The target is a Ner winged helix-turn-helix DNA-binding domain-containing protein from Sphingomonadales.

Target sequence: MHPEDVKAAIRKRYGTVARFVSVHNLPTSGVSDLFRGRTSARVANAVEKVLVEDAESKHSDSDRRSTATGKGVAAA

Starting antibody Fv, numbered sequentially along each chain: VH: EVQLVESGGGLVQPGGSLRLSCAASGFNILIYKIHWVRQAPGKGLEWVARIFSKVNNTNYADSVKGRFTISADTSKNTAYLQMNSLRAEDTAVYYCARLPIPFLPGSDDYWGQGTLVTVSS VL: DIQMTQSPSSLSASVGDRVTITCRASQDISNDLAWYQQKPGKAPKLLIYSASTLASGVPSRFSGSGSGTDFTLTISSLQPEDFATYYCQQLWEFPYTFGQGTKVEIK

Computed backbone of the complex, before any changes:
Amino acid sequence: MHPEDVKAAIRKRYGTVARFVSVHNLPTSGVSDLFRGRTSARVANAVEKVLVEDAESKHSDSDRRSTATGKGVAAA
Amino acid sequence: EVQLVESGGGLVQPGGSLRLSCAASGFNILIYKIHWVRQAPGKGLEWVARIFSKVNNTNYADSVKGRFTISADTSKNTAYLQMNSLRAEDTAVYYCARLPIPFLPGSDDYWGQGTLVTVSS
Amino acid sequence: DIQMTQSPSSLSASVGDRVTITCRASQDISNDLAWYQQKPGKAPKLLIYSASTLASGVPSRFSGSGSGTDFTLTISSLQPEDFATYYCQQLWEFPYTFGQGTKVEIK
């Protein structure tokens, strides 16, 4: 298990681990505690979410659509 | 296509052991958590155990702690439930499942068909 | 452990009725609540997650509401295929407890 791979996925999406913690309203040490075996369901769920999102973004890179404005207008 | 297939259920005497398998396809069990949920005949659902393989983290219901062990072989994309010191109250259909991830758009559940474990003299 | 108490334990209703099932958590679980439908001999199927988000492919007559400790599943117009047992589950903390279930019977 490589904690740095998990932290890298977090940083890729949120810039910092601190911002990830803030956005998800998690304890400051929550990510570190998960790797030490101190399991919080909220932290585990948030980490699972970011790992799934990271894996999905790798699959969609080849299908990158150009304009977000077209999408936003259609959704309104 | 996401699928989960349980196997390994059967009839066992009290105090015996069984190992259940949960073969997953269409997603990576390294990334997604895998759960075991059981249902005794005519009863409700009971969550049993969970593994989060990416972070090497497991959790168990109190009723099975010390007797059951959840594990995974990520190279085979398969999770396991080793059940030791079985009791009559462990008699149930055992499901493996990928449960919803809170606040993830498009999050869904996937369940296997279930495998029956009967613990009887 | 967080206890999840469903009410009622069973009910009978006619096609077209509005059905309401409640689930109460023994402590604040925010919105980390899922609802499942289970038909005899089948695995459960997700209806609602995060308290109010409808799962993919689930008919719009199903809706979920609530936060904190009190949650509600509503079927706005009961259909014959909605005969089933319904379970809530909290995903806030381990163990991920289920409610005891609510059996819905069609008159």

Every structure and every effect on binding described here comes from computation, not experiment.

Benchmarked against the parent sequence, the variant with VH N57L, I101R and L104A ranks far lower for predicted binding. In the parent, VH N57 hydrogen-bonds to target T39, while I101 and L104 in CDR-H3 cover the target helix around K49 and V52. The variant has no reliable pose, so its contacts cannot be read or any swap singled out.

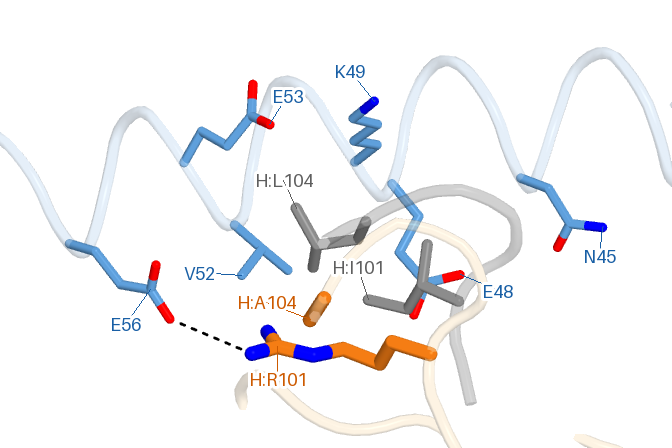
VH I101R and L104A near target E48, K49, V52 and E53, with old side chains gray, new ones orange and target residues blue. Throughout, dashed lines are the polar contacts of just the one model drawn; the text follows the consensus of the predictions, so the two can differ.

VH Y32L and I101R with VL W92E are called far worse for predicted binding. The parent's VH Y32 and I101 both touch target V52, and VL W92 lies against target R42. Again the pose is uncertain. Both variants so far put arginine on a partly nonpolar patch, which makes I101R a suspect, though it is never isolated.

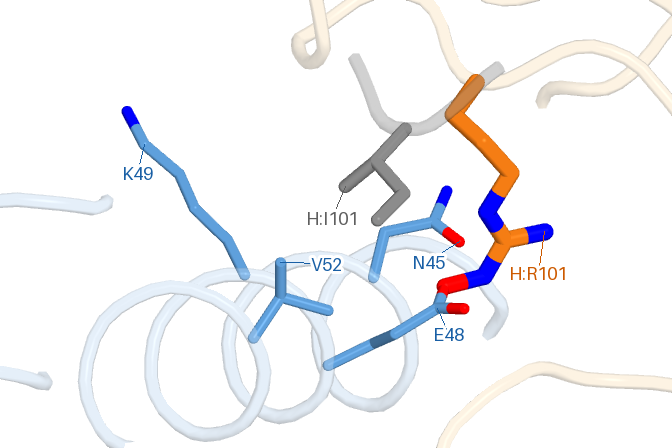
VH I101R beside target N45, E48, K49 and V52.

Applied to this binder, VH V55T is predicted to be detrimental. This CDR-H2 valine rests against target L34 and F35, whereas threonine only grazes target M1, V6 and L51. The pose shifts, VH Y32 leaves target V52, and VH R50 forms a salt bridge with target E48. Since the side chains are similar in size, the likely problem is a hydroxyl in a hydrophobic site.

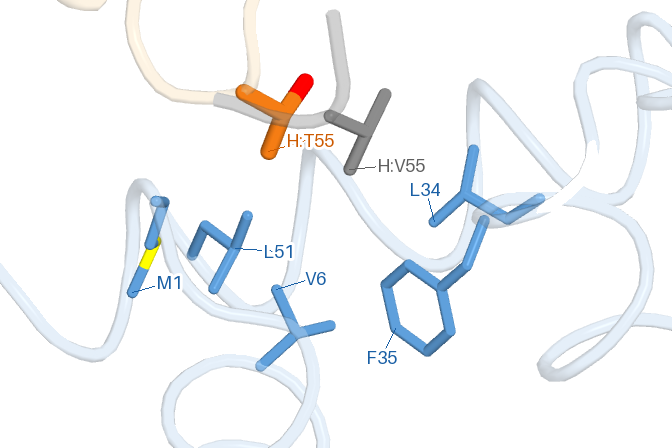
VH V55T with target M1, V6, L34, F35 and L51.

The variant with VH K54V, N57H and N59L ranks about level with the parent sequence for predicted binding. In CDR-H2, valine keeps the lysine's contacts with target M1 and L51 but loses V6. Histidine bonds to the target G37 backbone instead of T39, and leucine loses the T39 contact that VH N59 makes. This loop edge appears tolerant, although gains and losses could be cancelling.

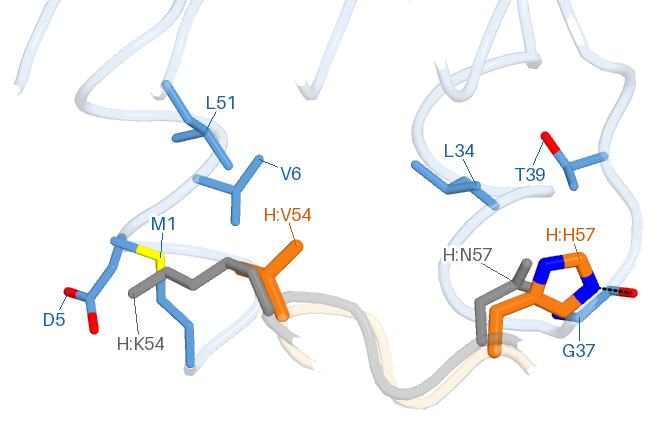
VH K54V and N57H near target M1, V6, G37, T39 and L51.

For VH F52R and V55Y with VL L91T, the computed call is far worse. The parent's VH F52 lies along target A44, V47, E48 and L51, and VL L91 bonds through its backbone to target N45. No dependable pose emerges. Adding charge and bulk to the hydrophobic face of CDR-H2 is a plausible cause.

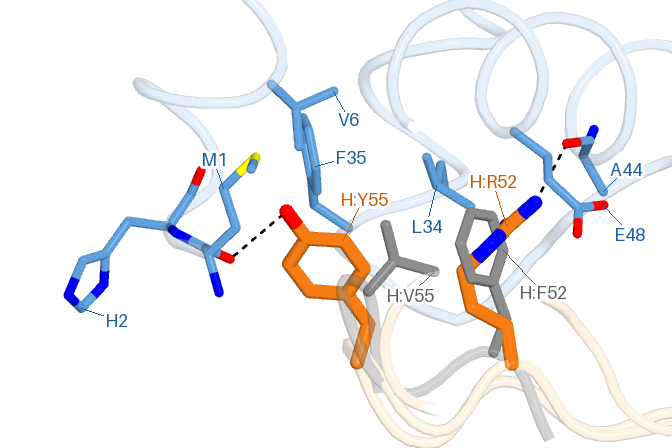
VH V55Y and F52R near target L34, F35, A44 and E48.

Together, VH N57D, VH L104I and VL E93L are predicted to be highly detrimental. The swaps alter the hydrogen-bond partner of target T39, the leucine covering target K49, V52 and E53, and a CDR-L3 residue that only brushes target A41. The pose is unresolved, and the parent's contacts do not explain so large a drop.

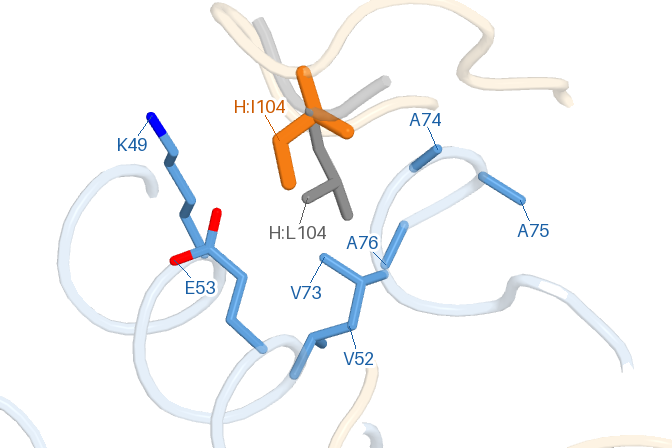
VH L104I with target K49, V52, E53 and the target's C-terminal residues.

Against the parent sequence, VL W92Y ranks about equally for predicted binding. Tryptophan lies against target R42, while the smaller tyrosine just skims A41. VH N57 and N59 also stop resting on target T39. The indole seems dispensable in this background.

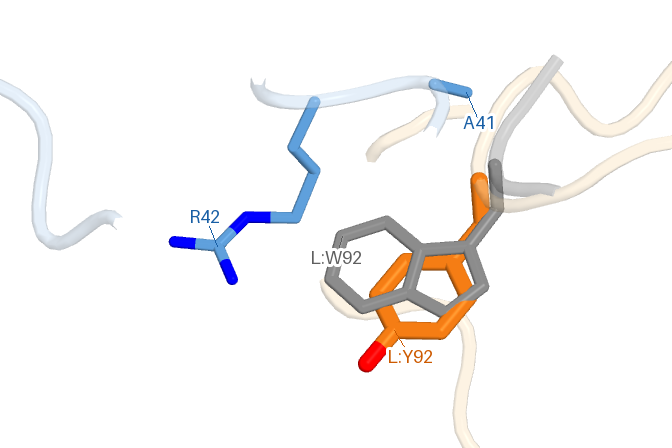
VL W92Y beside target A41 and R42.

VH I101S is called worse for predicted binding. Isoleucine spans target E48, K49 and V52, whereas serine only hydrogen-bonds to E48. Neighboring VH F103 gains contact with target N45, A46 and K49, and VH N57 and N59 leave target T39. The new bond apparently cannot replace nonpolar coverage of the helix.

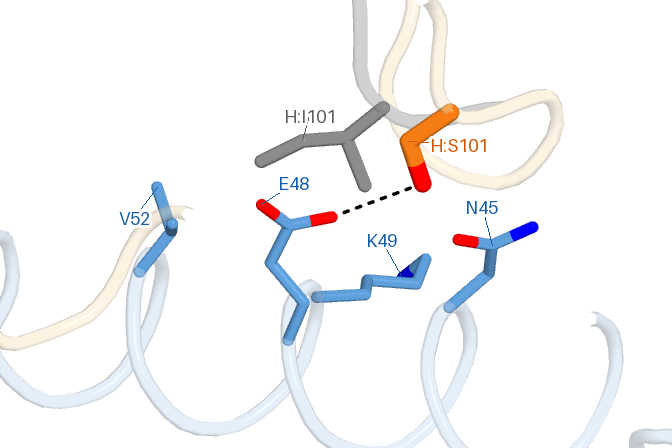
VH I101S with target N45, E48, K49 and V52.

In this binder, VL Y96I is predicted to be beneficial. The CDR-L3 tyrosine touches target A41, but isoleucine makes no lasting target contact. VL F94 gains target S40, while VH N57 and N59 lose their hold on target T39. The benefit may be indirect, with a smaller neighbor letting VL F94 settle against the target loop. The swap joins the parent sequence.

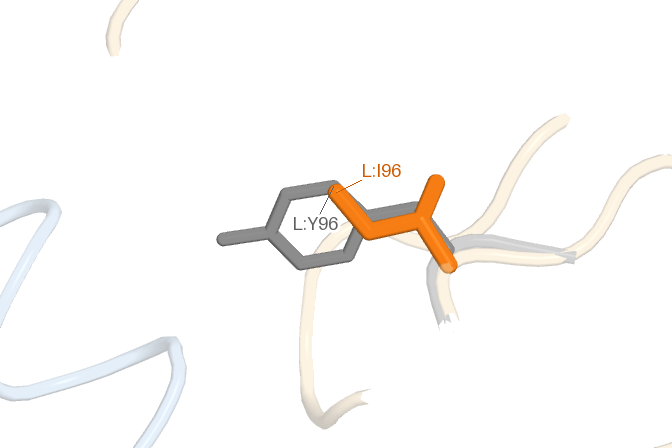
VL Y96I, with the old binder laid onto the new pose and no target residue close enough to draw.

Compared with this updated parent, VH K33Q ranks higher for predicted binding. The CDR-H1 lysine has a salt bridge to target E48 and a hydrogen bond to N45. Glutamine hydrogen-bonds to both, keeps the backbone bond to E48 and adds contact with target A44, which VL F94 now reaches too. A neutral amide may satisfy these polar groups without the cost of burying a charge. The swap is carried forward.

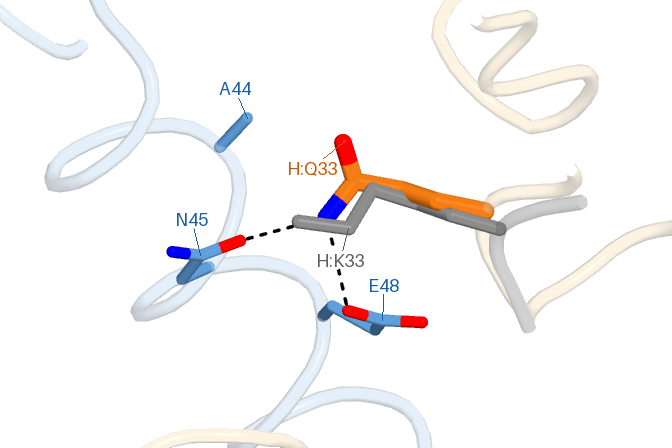
VH K33Q with target A44, N45 and E48.

VH N57D with VL E93S and F94V draws a computed call of worse. VH N57, by now bonded to the target L34 backbone, gives way to an aspartate bonded to T39. VL position 93 stays peripheral. Valine largely gives up the phenylalanine's coverage of target T39, S40, A41 and A44, and VL W92 loses a backbone bond to target R42. The weakened CDR-L3 contact is a likely contributor.

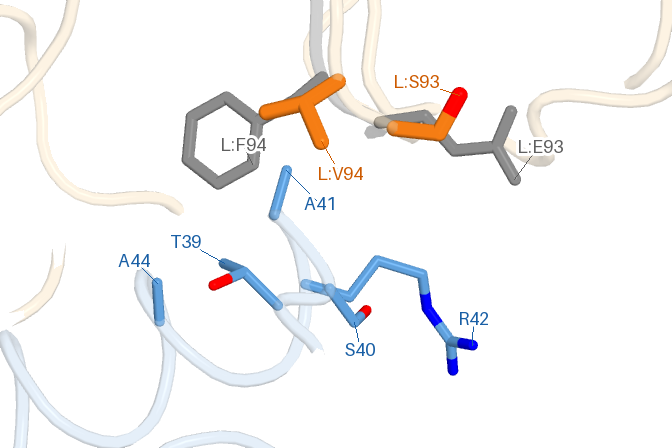
VL F94V and E93S near target T39, S40, A41, R42 and A44.

On its own, VH Y32V is predicted to be highly detrimental. Tyrosine rests on target V52, and valine has no stable target contact. The pose shifts: VH I31 also leaves V52, VH Q33 loses target A44 and its backbone bond to E48, and the VH R50 salt bridge to E48 reappears. The ring probably helps seat the whole of CDR-H1.

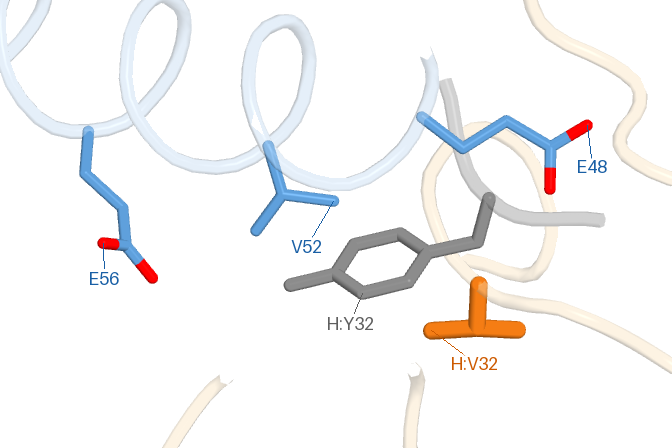
VH Y32V with target E48, V52 and E56.

The variant with VH I101W, VH P102S and VL F94Y ranks far below the parent sequence for predicted binding. Tryptophan keeps the isoleucine's contacts and adds target N45, which serine now scarcely reaches. Tyrosine retains only target S40 and A41. The pose shifts, and VH Y32 and Q33 lose contacts. Extra bulk or the loss of proline's rigidity could be responsible.

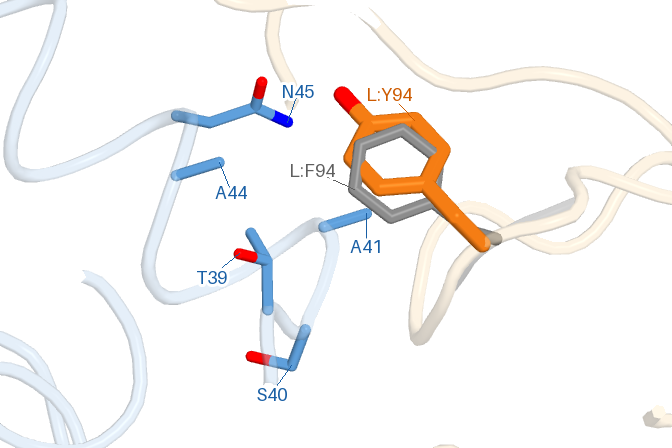
VL F94Y with target T39, S40, A41, A44 and N45.

For VH Q33Y with VL A55L and L91W, the predicted call is far worse. VL A55 in CDR-L2 has no regular target contact, but VH Q33 and the VL L91 backbone both bond to target N45. The variant cannot be placed with confidence. Large rings at both positions may crowd this polar site.

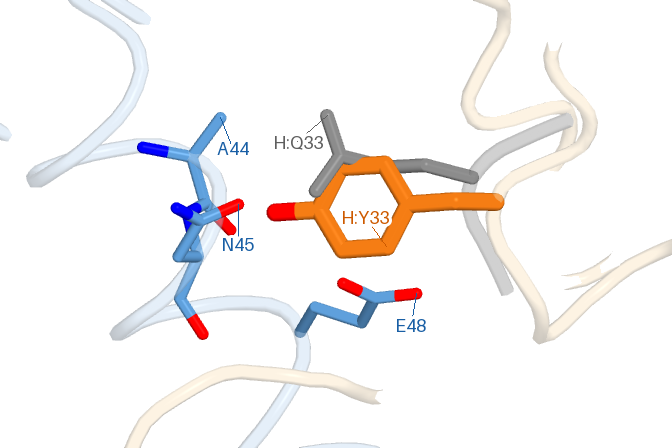
VH Q33Y near target A44, N45 and E48, with the variant laid onto the earlier design's pose.

Applied alone, VH Q33G is predicted to be detrimental. Glycine keeps the backbone bond to target E48 but loses the side-chain bonds to N45 and E48 and the contact with A44. The pose shifts, with VH R50 again pairing with E48. The glutamine's advantage over lysine therefore seems to involve its amide as well as the removal of charge.

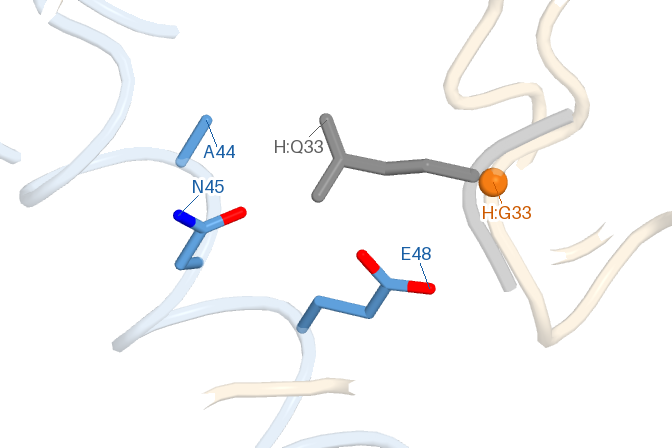
VH Q33G with target A44, N45 and E48.

Benchmarked against the parent sequence, VH F52L, K54I and N59Q together rank higher for predicted binding. Leucine gives up the phenylalanine's contacts along the target A44–L51 helix and meets target L34, as does the VH N57 side chain. Isoleucine touches target V6 and L51, where lysine touches M1 and L51. Glutamine remains peripheral. Aliphatic side chains plausibly fit this hydrophobic patch better, though no single swap can be credited. All three are kept.

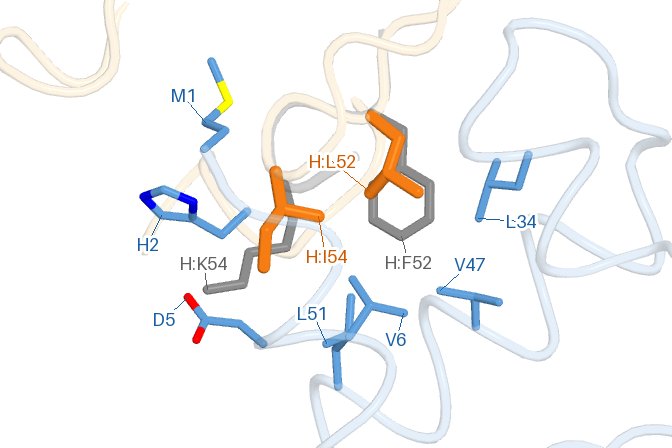
VH K54I and F52L near target M1, V6, L34, V47 and L51.

VH L52F and I54K with VL W92Y are called far worse for predicted binding. Phenylalanine leaves target L34 for E48, L51 and V52, and lysine trades target V6 and L51 for M1. Tyrosine still touches target R42 but lacks the backbone bond, and VH Q33 loses target A44. VL W92Y was neutral earlier, which points toward the CDR-H2 reversions, but its effect may differ in this background.

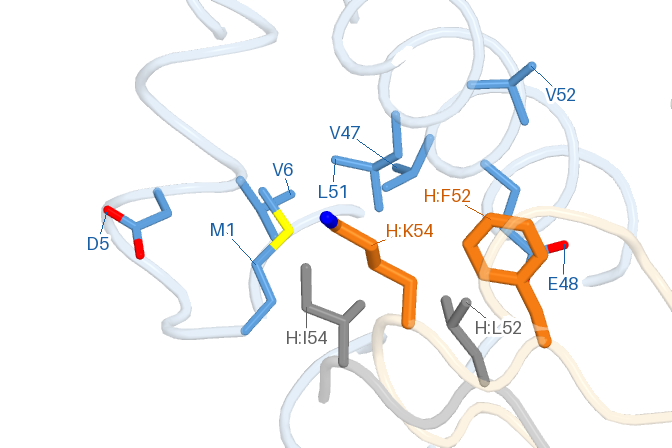
VH I54K and L52F near target M1, V6, E48, L51 and V52.

The best design carries VH K33Q, F52L, K54I and N59Q with VL Y96I. It ranks far above the start for predicted binding, with a confidently modelled interface.

Final sequence: VH: EVQLVESGGGLVQPGGSLRLSCAASGFNILIYQIHWVRQAPGKGLEWVARILSIVNNTQYADSVKGRFTISADTSKNTAYLQMNSLRAEDTAVYYCARLPIPFLPGSDDYWGQGTLVTVSS VL: DIQMTQSPSSLSASVGDRVTITCRASQDISNDLAWYQQKPGKAPKLLIYSASTLASGVPSRFSGSGSGTDFTLTISSLQPEDFATYYCQQLWEFPITFGQGTKVEIK

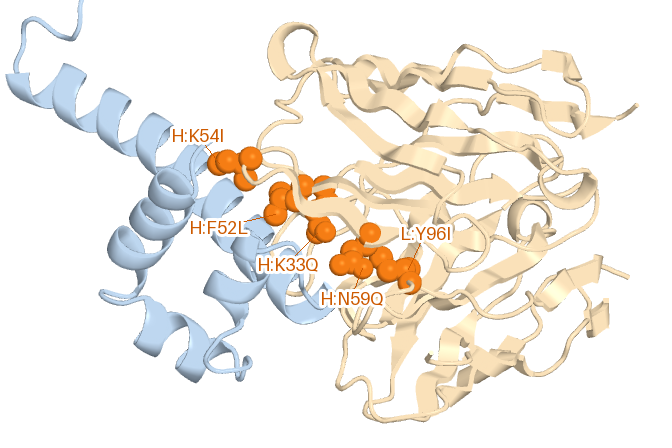
The final complex, with the target pale blue, the binder pale orange and side chains that differ from the start as orange spheres.

For this target, the predictions favor nonpolar coverage around a polar center. Target V6, L34, F35 and L51 suit aliphatic side chains at VH 52, 54 and 55, though the evidence for 52 and 54 comes only from combined swaps. The helix around target V52 favors the ring of VH Y32 and the hydrophobic VH I101, flanked by VH I31 and L104. At the center, target N45 and E48 favor glutamine at VH 33, with the VL L91 backbone also bonding to N45. Target T39 through A44 appears best served by VL F94 and W92, with isoleucine preferred over tyrosine at VL 96. Contacts from VH 57 and 59 to target T39 look expendable.

The predictions disfavor small polar side chains at VH 55 and 101, and shrinking VH 32 or 33. Arginine at VH 52 or 101 and large rings around target N45 also fare badly, but only in combinations. A new salt bridge is no assurance of progress: VH R50 gains one with target E48 only in shifted poses predicted to bind less well.